A nanobody against a helical face of a DsrE family protein

The surface this nanobody covers is formed by two helical stretches of a DsrE family protein from Desulfobulbales, where charged and polar side chains lie among small hydrophobic patches. All structures and outcomes here come from a prediction model, and real binding may differ.

The target sequence: MKKIFLIVTSILFITTISPASPPITNLKNDQASYGLTEAKAYFDVTVGDPKPLLVRLQLIEKTYNQLVAAGVTPSFIIGIRGKASSFFTKGPDYVLDIDMPTKMQIARFVERAQAMHIGVEQCRIAAGFQEIEVADFLPQMKLVENGYVSMIVYQSQGYAFVPMD

The starting nanobody: DVQLQESGGGSVQAGGSLTLSCTASGLIFDDNYVGWYRQAPGKERELIATISDDGVAHYKDSVQGRFIITRDNTGDNTKSTVTLQMNRLKPEDTAVYYCNTYDIFTNKETWGQGTRVTVSS

Co-folded model of the target and the binder:
Amino acid sequence: MKKIFLIVTSILFITTISPASPPITNLKNDQASYGLTEAKAYFDVTVGDPKPLLVRLQLIEKTYNQLVAAGVTPSFIIGIRGKASSFFTKGPDYVLDIDMPTKMQIARFVERAQAMHIGVEQCRIAAGFQEIEVADFLPQMKLVENGYVSMIVYQSQGYAFVPMD
Amino acid sequence: DVQLQESGGGSVQAGGSLTLSCTASGLIFDDNYVGWYRQAPGKERELIATISDDGVAHYKDSVQGRFIITRDNTGDNTKSTVTLQMNRLKPEDTAVYYCNTYDIFTNKETWGQGTRVTVSS
């Protein structure tokens, strides 16, 4: 009698652990976010081709919102370097006329990022290599001296590194 | 192929409320945000709120706590409606309000024609 009761109690512990059956209606990365309350990421953005660049930025935005929808609080930093730098400027001086519609969409992304509290950093050294005057960047951009220092510091603080090339 | 139509604009006294609607024609359910922008007389168009396809909302600080964006995405419908509930309206909220969407797969951005909101003292 007493020994059978202890066996039944042990069986009940098995029924509380069933991670193999996520809801079929949820096609998202729910198991990837399981047990997570915060996600920190640094996105390294260097794509110089404007349409792929805009898609990369939109995917960062979508990723942020999917984490929030899964109950995870994101802390995102976007580091702009290389040829991507030209698309984060005010006026038309650093891009081809044909690319201006996409550049305007990138500026709208920067506005949305500000409302989402996503930090968008422009590497000053990269601006120098692209021959961009630092005063010509969008006002929402945070200038940093060296994007590699930001990468190292954020990763040392537990930020995941996500390349967007 | 997607067209956006705003409605619900008008005149209201300060402290009042208005509800704007953005109705999409065509199939825009997946991977699209919807944003509300406004342009006051003599000012640049500014973002005020967004809502993701998953229903996650973000707001500009100047409207946070006063404006509520919601989205009705019924799965099989070819129609999508996004609503902006505007409460405790101020004269500085006077603007033309535009809805906007971007589809990452088609690389298409679409704007509505705008709806006017006037808030009097």
């Amino acid at each position: 009698m007493k020994k059978i009761f202890l066996i039944v109690t042990s069986i009940l512990f098995i029924t509380t652990i069933s991670p193999a059956s996520p809801p079929i209606t949820n096609l998202k990365n729910d198991q990837a976010s399981y047990g997570l309350t915060e996600a920190k990421a640094y996105f390294d953005v260097t794509v110089g081709d404007p349409k792929p660049l805009l898609v990369r930025l939109q995917l960062i935005e979508k990723t942020y919102n999917q984490l929030v929808a899964a109950g995870v609080t994101p802390s995102f930093i976007i580091g702009i370097r290389g040829k991507a730098s030209s698309f984060f400027t005010k006026g038309p001086d650093y891009v081809l006329d044909i690319d201006m519609p996409t550049k305007m969409q990138i500026a709208r992304f920067v506005e949305r990022a500000q409302a989402m509290h996503i930090g968008v950093e422009q590497c000053r050294i990269a601006a120098g290599f692209q021959e961009i005057e630092v005063a010509d960047f969008l006002p929402q951009m945070k200038l940093v001296e060296n994007g590699y220092v930001s990468m190292i510091v954020y990763q040392s603080q537990g930020y995941a590194f996500v390349p967007m090339d | 192929d997607v067209q956006l139509q705003e409605s619900g604009g008008g005149s209201v006294q300060a402290g009042g409320s208005l509800t704007l609607s953005c109705t999409a024609s065509g199939l825009i359910f997946d991977d699209n945000y919807v944003g509300w922008y406004r342009q006051a007389p003599g000012k640049e168009r500014e973002l005020i709120a967004t809502i993701s396809d998953d229903g996650v909302a973000h707001y500009k600080d100047s409207v946070q706590g006063r404006f509520i964006i919601t989205r009705d995405n019924t799965g099989d419908n070819t129609k999508s409606t996004v609503t902006l509930q505007m409460n405790r309206l101020k004269p500085e909220d006077t603007a033309v309000y535009y809805c906007n969407t971007y589809d990452i797969f088609t690389n298409k951005e679409t704007w509505g024609q705008g709806t006017r909101v006037t808030v009097s003292s």

Residues are numbered sequentially along each chain, not by an antibody scheme. Every swap is in the nanobody, and each mutant is compared with the parent sequence, the best design up to that point.

The first mutant has glutamate in place of Asp53, valine in place of Tyr102 and valine in place of Ile104. It is a far poorer predicted binder. In the parent, Asp53 forms a salt bridge with target Lys62, while Tyr102 and Ile104 cover target Leu54, Gln58 and Leu59. Valines may be too short to do this, but the model finds no reliable binding position to inspect.

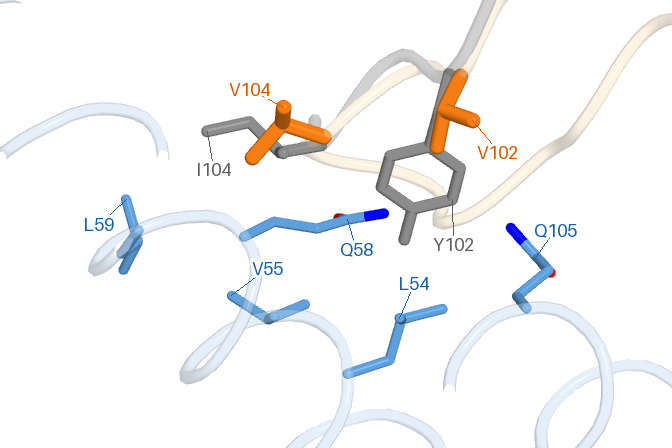
Valines at 102 and 104 near target Leu54, Gln58 and Leu59, with old side chains gray, new ones orange and target residues blue. These views use one predicted model apiece and draw its polar contacts as dashes; a bond that most other predictions lack is treated as absent in the text.

Aspartate in place of Tyr33, glutamine in place of Val56 and aspartate in place of Tyr59 are together predicted to be damaging. Tyr33 hydrogen bonds to target Arg112, whereas Asp33 sits near target Glu61, where like charges probably repel. Gln56 keeps valine's contacts with target Asn65, Val68 and Ala69.

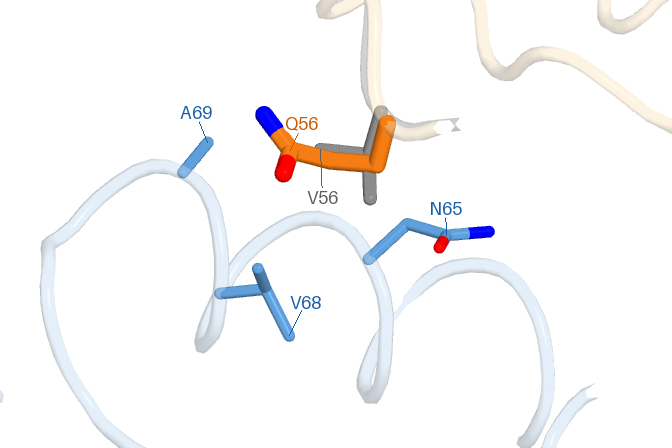
Glutamine at 56 beside target Asn65, Val68 and Ala69.

Leucine in place of Val56, phenylalanine in place of His58 and threonine in place of Tyr59 give a much poorer predicted binder. His58, in CDR2, lies against target Tyr64 and Met116 and hydrogen bonds to target Asn65. Phenylalanine cannot make that bond, though without a dependable modelled complex the cause stays open.

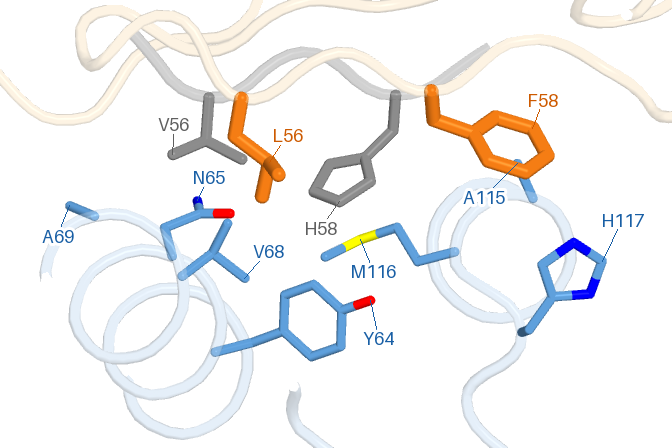
Phenylalanine at 58 and leucine at 56 near target Tyr64, Asn65, Val68 and Met116.

Next come glutamate in place of Asp54, arginine in place of Asp103 and leucine in place of Ile104, a combination predicted to be advantageous. Asp54 rests on target Ala69, but the longer glutamate reaches target Gln66 and forms a salt bridge with target Lys62. In CDR3, Leu104 keeps target Gln58 and trades Leu59 for Lys62. Neighboring Phe105 settles against target Gln58 and Leu59, its backbone hydrogen bonding to the glutamine, while Tyr102 leaves Gln58. Arg103 has no lasting contact. No swap can claim the gain alone, and all three enter the parent sequence.

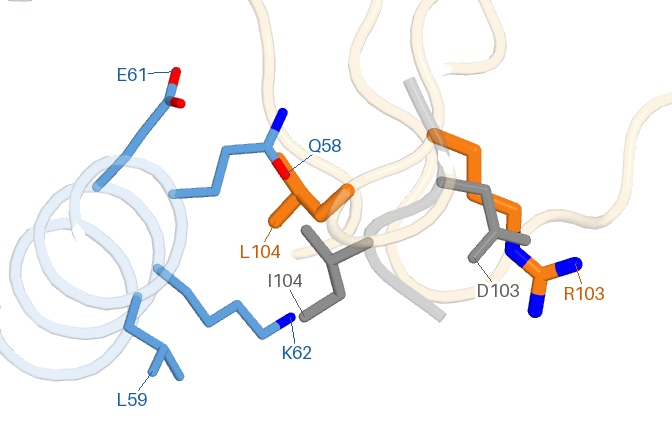
Leucine at 104 and arginine at 103 with target Gln58, Leu59, Glu61 and Lys62.

With serine in place of Asp31, phenylalanine in place of Tyr33 and asparagine in place of Asp53, the mutant is a far poorer predicted binder. In the new parent, both aspartates pair with target Lys62, and Tyr33 lies against target Glu61 and hydrogen bonds to target Asn65. Lacking those charges and that hydroxyl, none of the replacements holds a contact, and Phe105 also loses target Gln58.

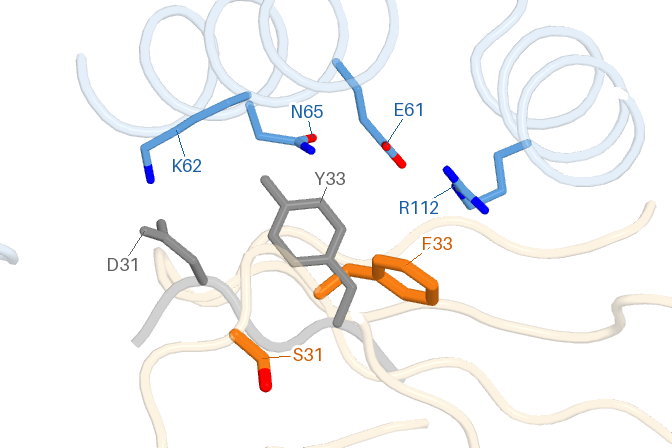
Phenylalanine at 33 and serine at 31 near target Glu61, Lys62 and Asn65.

Leucine in place of His58, leucine in place of Tyr59 and asparagine in place of Leu104 are predicted to be very damaging. Leu58 keeps target Met116 but gives up Tyr64, Ala115 and the hydrogen bond to Asn65. Asn104 gains a hydrogen bond to target Glu61 yet leaves target Lys62, as do Asp53 and Glu54. The new bond apparently cannot offset the losses.

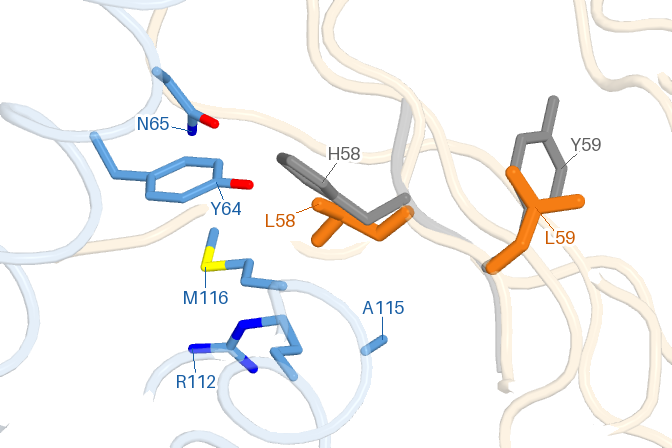
Leucines at 58 and 59 near target Tyr64, Asn65, Ala115 and Met116.

A mutant with tyrosine in place of Val56, methionine in place of Tyr59 and isoleucine in place of Tyr102 is a much poorer predicted binder. Tyr56 stays on target Val68 and Ala69 but loses Asn65, and Ile102 retains tyrosine's contact with target Arg112. Framework Leu47 loses its backbone hydrogen bond to target Glu111, so the bulky ring at 56 may be disturbing the wider fit.

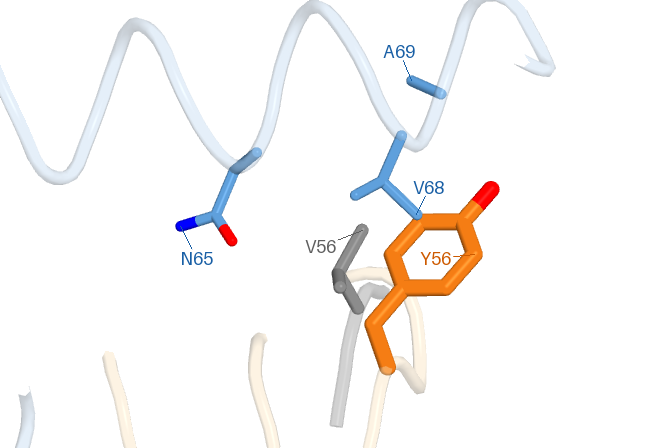
Tyrosine at 56 beside target Asn65, Val68 and Ala69.

Pairing tryptophan in place of Asp31 with valine in place of Leu104 is predicted to be highly damaging. The tryptophan spreads over target Gln58, Leu59 and Lys62 at the cost of a salt bridge, and the shorter valine no longer reaches that lysine. Hydrogen bonds from Tyr33 and Leu47 also disappear, suggesting that the added coverage unsettles the rest of the interface.

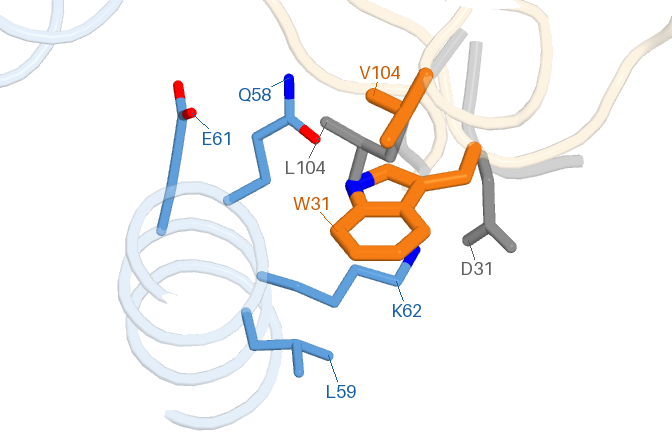
Tryptophan at 31 and valine at 104 with target Gln58, Leu59 and Lys62.

Threonine in place of Asp53 and histidine in place of Tyr59 are predicted to be tolerated, and the parent stays as it is. Thr53 gives up the salt bridge to target Lys62, perhaps affordably because other acids remain nearby and Phe105 now touches the lysine. His59, like the tyrosine, only grazes target Ala115.

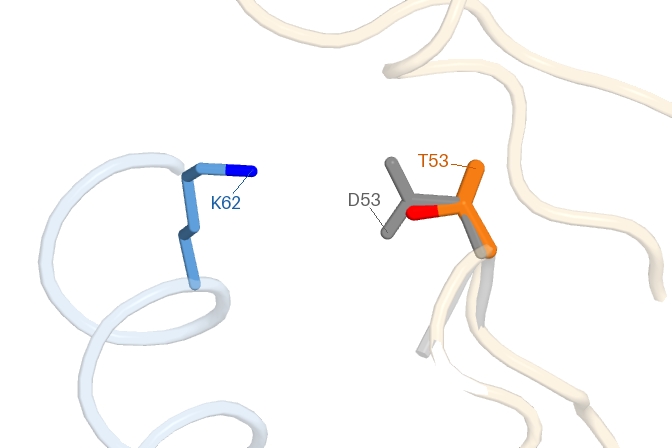
Threonine at 53 near target Lys62.

Lysine in place of Asp31, glycine in place of Glu54 and glycine in place of Asn107 leave predicted binding about unchanged, so they are not carried forward. Positions 31, 53 and 54 all lose their salt bridges to target Lys62. However, Gly107 makes a backbone hydrogen bond to target Gln105, where asparagine merely brushes target Leu54, and Phe105 adds target Val55 and Lys62. Gains in CDR3 may balance the losses.

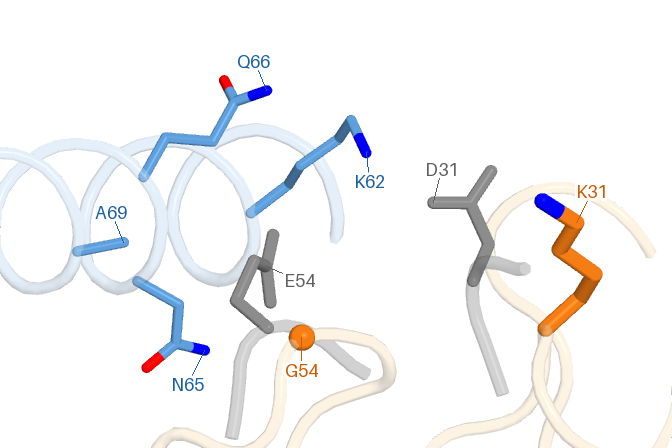
Glycine at 54 and lysine at 31 near target Lys62, Gln66 and Ala69.

Histidine in place of Glu54 with leucine in place of His58 makes a poorer predicted binder. His54 falls back on target Ala69, without the salt bridge to Lys62. Leu58 touches target Arg112, Ala115 and Met116, but again misses Tyr64 and cannot hydrogen bond to Asn65, which plausibly contributes.

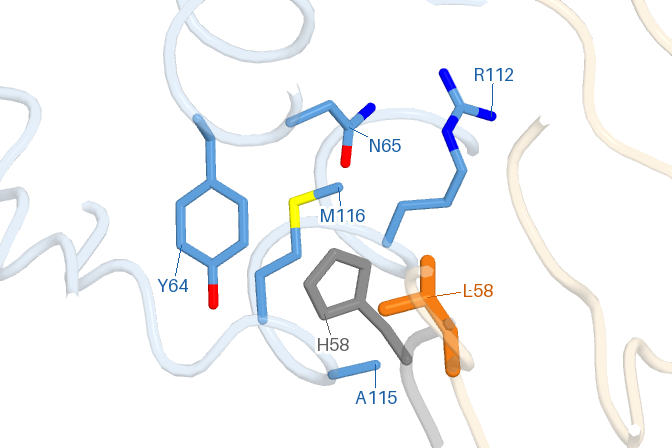
Leucine at 58 among target Tyr64, Asn65, Arg112 and Met116.

Asparagine in place of Asp31, aspartate in place of Glu54 and histidine in place of Arg103 are predicted to be strongly damaging. Asn31 reduces a salt bridge with target Lys62 to a hydrogen bond, and the shorter Asp54 hardly reaches that lysine. His103 skims target Gln58, while Phe105 loses its hold there. Since the Lys62 bridges can be spared in another setting, the CDR3 loss may matter more.

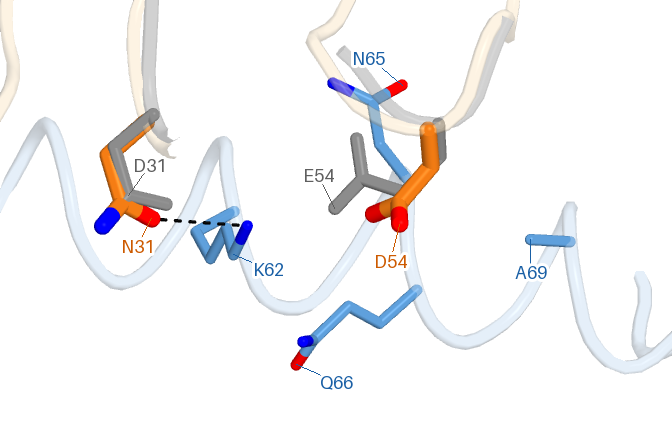
Aspartate at 54 and asparagine at 31 near target Lys62, Gln66 and Ala69.

The mutant with phenylalanine in place of Val56, threonine in place of Tyr59 and arginine in place of Tyr102 is a far poorer predicted binder. The model cannot place it with any certainty. A ring could crowd valine's spot by target Val68 and Ala69, and Arg102 would bring a positive charge toward target Arg112, but both explanations are conjecture.

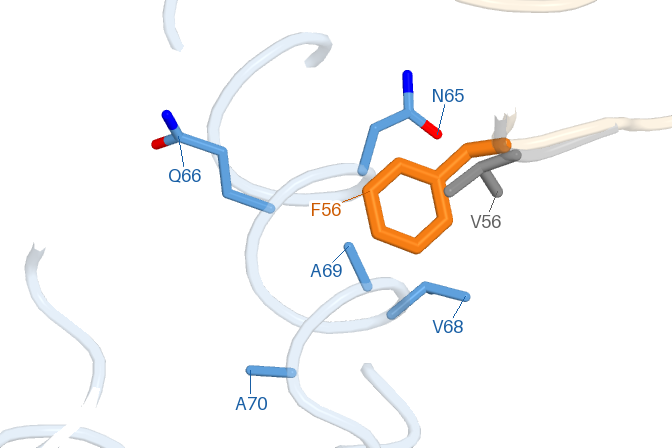
Phenylalanine at 56, laid onto the parent's pose, beside target Asn65, Val68 and Ala69.

Combining glycine in place of Asn107 with serine in place of Glu109 is predicted to be very damaging. Serine cannot keep the glutamate's salt bridge to target Arg108. The nanobody shifts, Leu47 comes away from target Glu111 and Arg112, and Gly107 only grazes target Gln105. The same glycine appears in a tolerated mutant, which points toward Glu109 as an anchor.

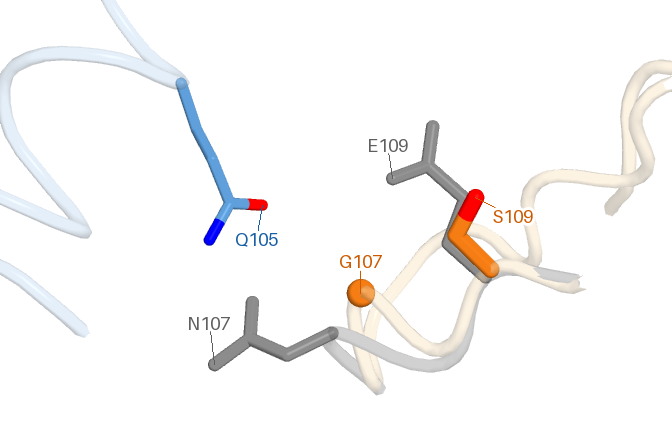
Glycine at 107 and serine at 109 near target Gln105, with the parent laid onto the mutant's pose.

Tyrosine in place of Val56 and serine in place of Leu104 produce a much poorer predicted binder. This time Tyr56 loses target Val68, and Leu47 again loses its hydrogen bond to target Glu111. Ser104, small and polar, makes neither of leucine's contacts with target Gln58 and Lys62. Both positions appear sensitive to size.

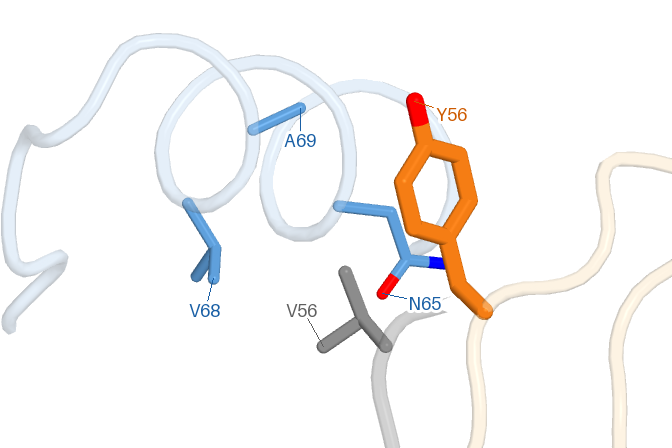
Tyrosine at 56 with target Asn65, Val68 and Ala69.

Glutamate in place of Tyr33, isoleucine in place of Val56 and isoleucine in place of Leu104 are predicted to be damaging. Ile56 preserves valine's contacts, while Ile104 loses target Lys62. Glu33 forfeits the hydrogen bond to target Asn65 and, like aspartate before it, faces target Glu61 with a probably repulsive charge.

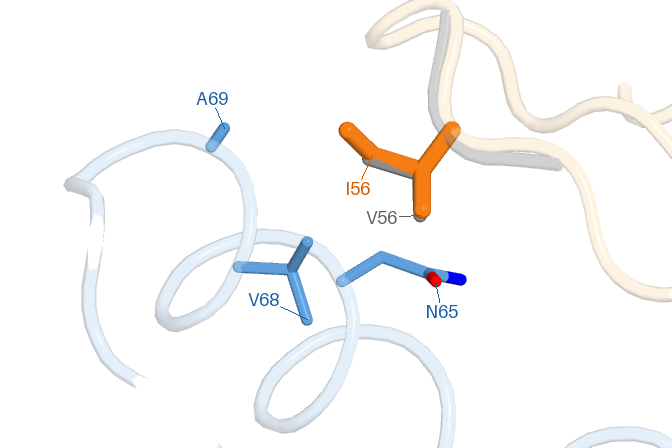
Isoleucine at 56 beside target Asn65, Val68 and Ala69.

With arginine in place of Val56 and tryptophan in place of Phe105, the result is a far poorer predicted binder. Both swaps enlarge residues already in contact, Val56 with target Val68 and Ala69, and Phe105 with target Gln58 and Leu59. Crowding is possible, but no trustworthy complex emerges to confirm it.

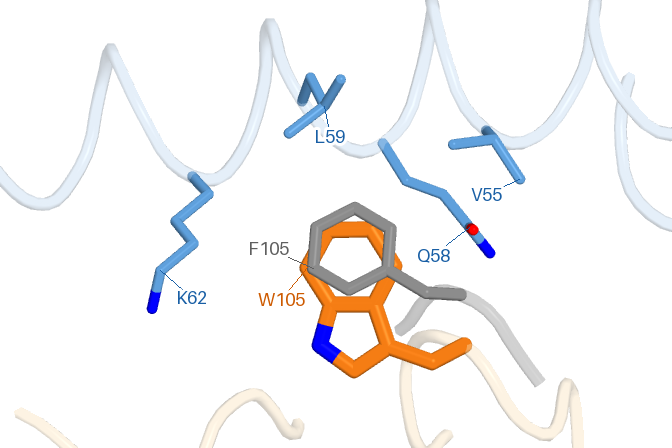
Tryptophan at 105 near target Val55, Gln58, Leu59 and Lys62.

Glycine in place of Asn107 and glutamate in place of Lys108 give a better predicted binder, and both are kept. Gly107 trades a glancing contact with target Leu54 for a backbone hydrogen bond to target Gln105, perhaps because glycine lets the loop bend more freely. Phe105 gains target Lys62, though Asp53 loses its salt bridge there. Neither lysine nor glutamate at 108 holds a target contact, so the contacts do not explain that swap's part.

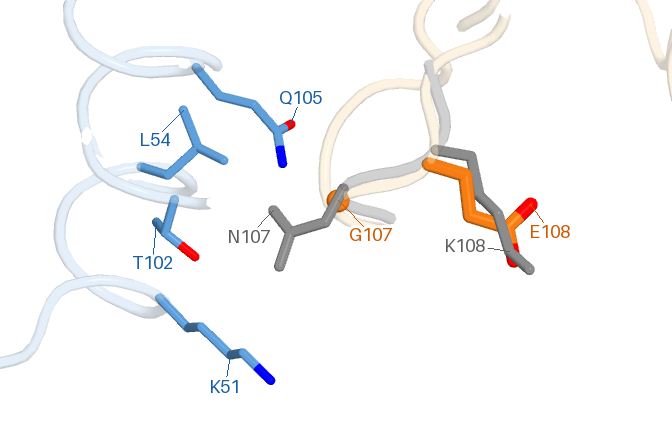
Glycine at 107 and glutamate at 108 near target Lys51, Leu54, Thr102 and Gln105.

This mutant is the best overall and a far better predicted binder than the start. It carries the new Glu54, Arg103, Leu104, Gly107 and Glu108, and its interface is modelled with confidence.

The final sequence: DVQLQESGGGSVQAGGSLTLSCTASGLIFDDNYVGWYRQAPGKERELIATISDEGVAHYKDSVQGRFIITRDNTGDNTKSTVTLQMNRLKPEDTAVYYCNTYRLFTGEETWGQGTRVTVSS

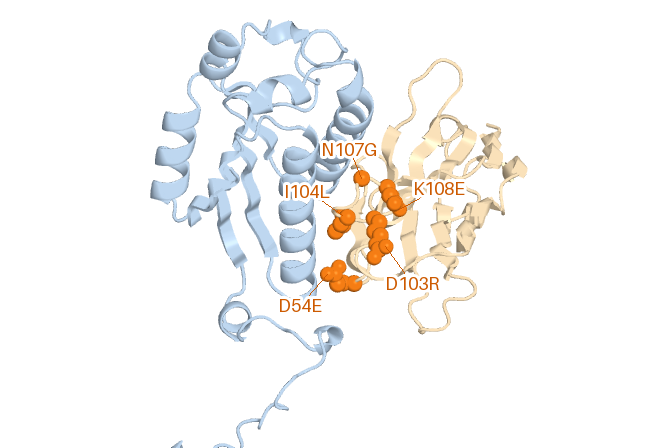
The final complex, with the target pale blue, the nanobody pale orange and side chains that differ from the start as orange spheres.

The predictions favor a binder that covers target Val55, Gln58, Leu59 and Lys62 with the hydrophobic pair Leu104 and Phe105, and offers backbone hydrogen bonds from Phe105 to target Gln58 and from Gly107 to target Gln105. They favor compact Val56 against target Val68 and Ala69, and rings that can hydrogen bond: Tyr33 and His58 to target Asn65, and Tyr102 to target Glu61 and Arg112. Glu109 supplies an acid for target Arg108, and framework Leu47 holds target Glu111 and Arg112. Asp31 and Glu54 suit target Lys62, although those salt bridges seem more negotiable.

Because the swaps come in groups, the warnings are inferences too. The predictions argue against acids at 33, bulky residues at 56, purely hydrophobic replacements for His58, small or polar residues at 104, and removing the charge of Glu109.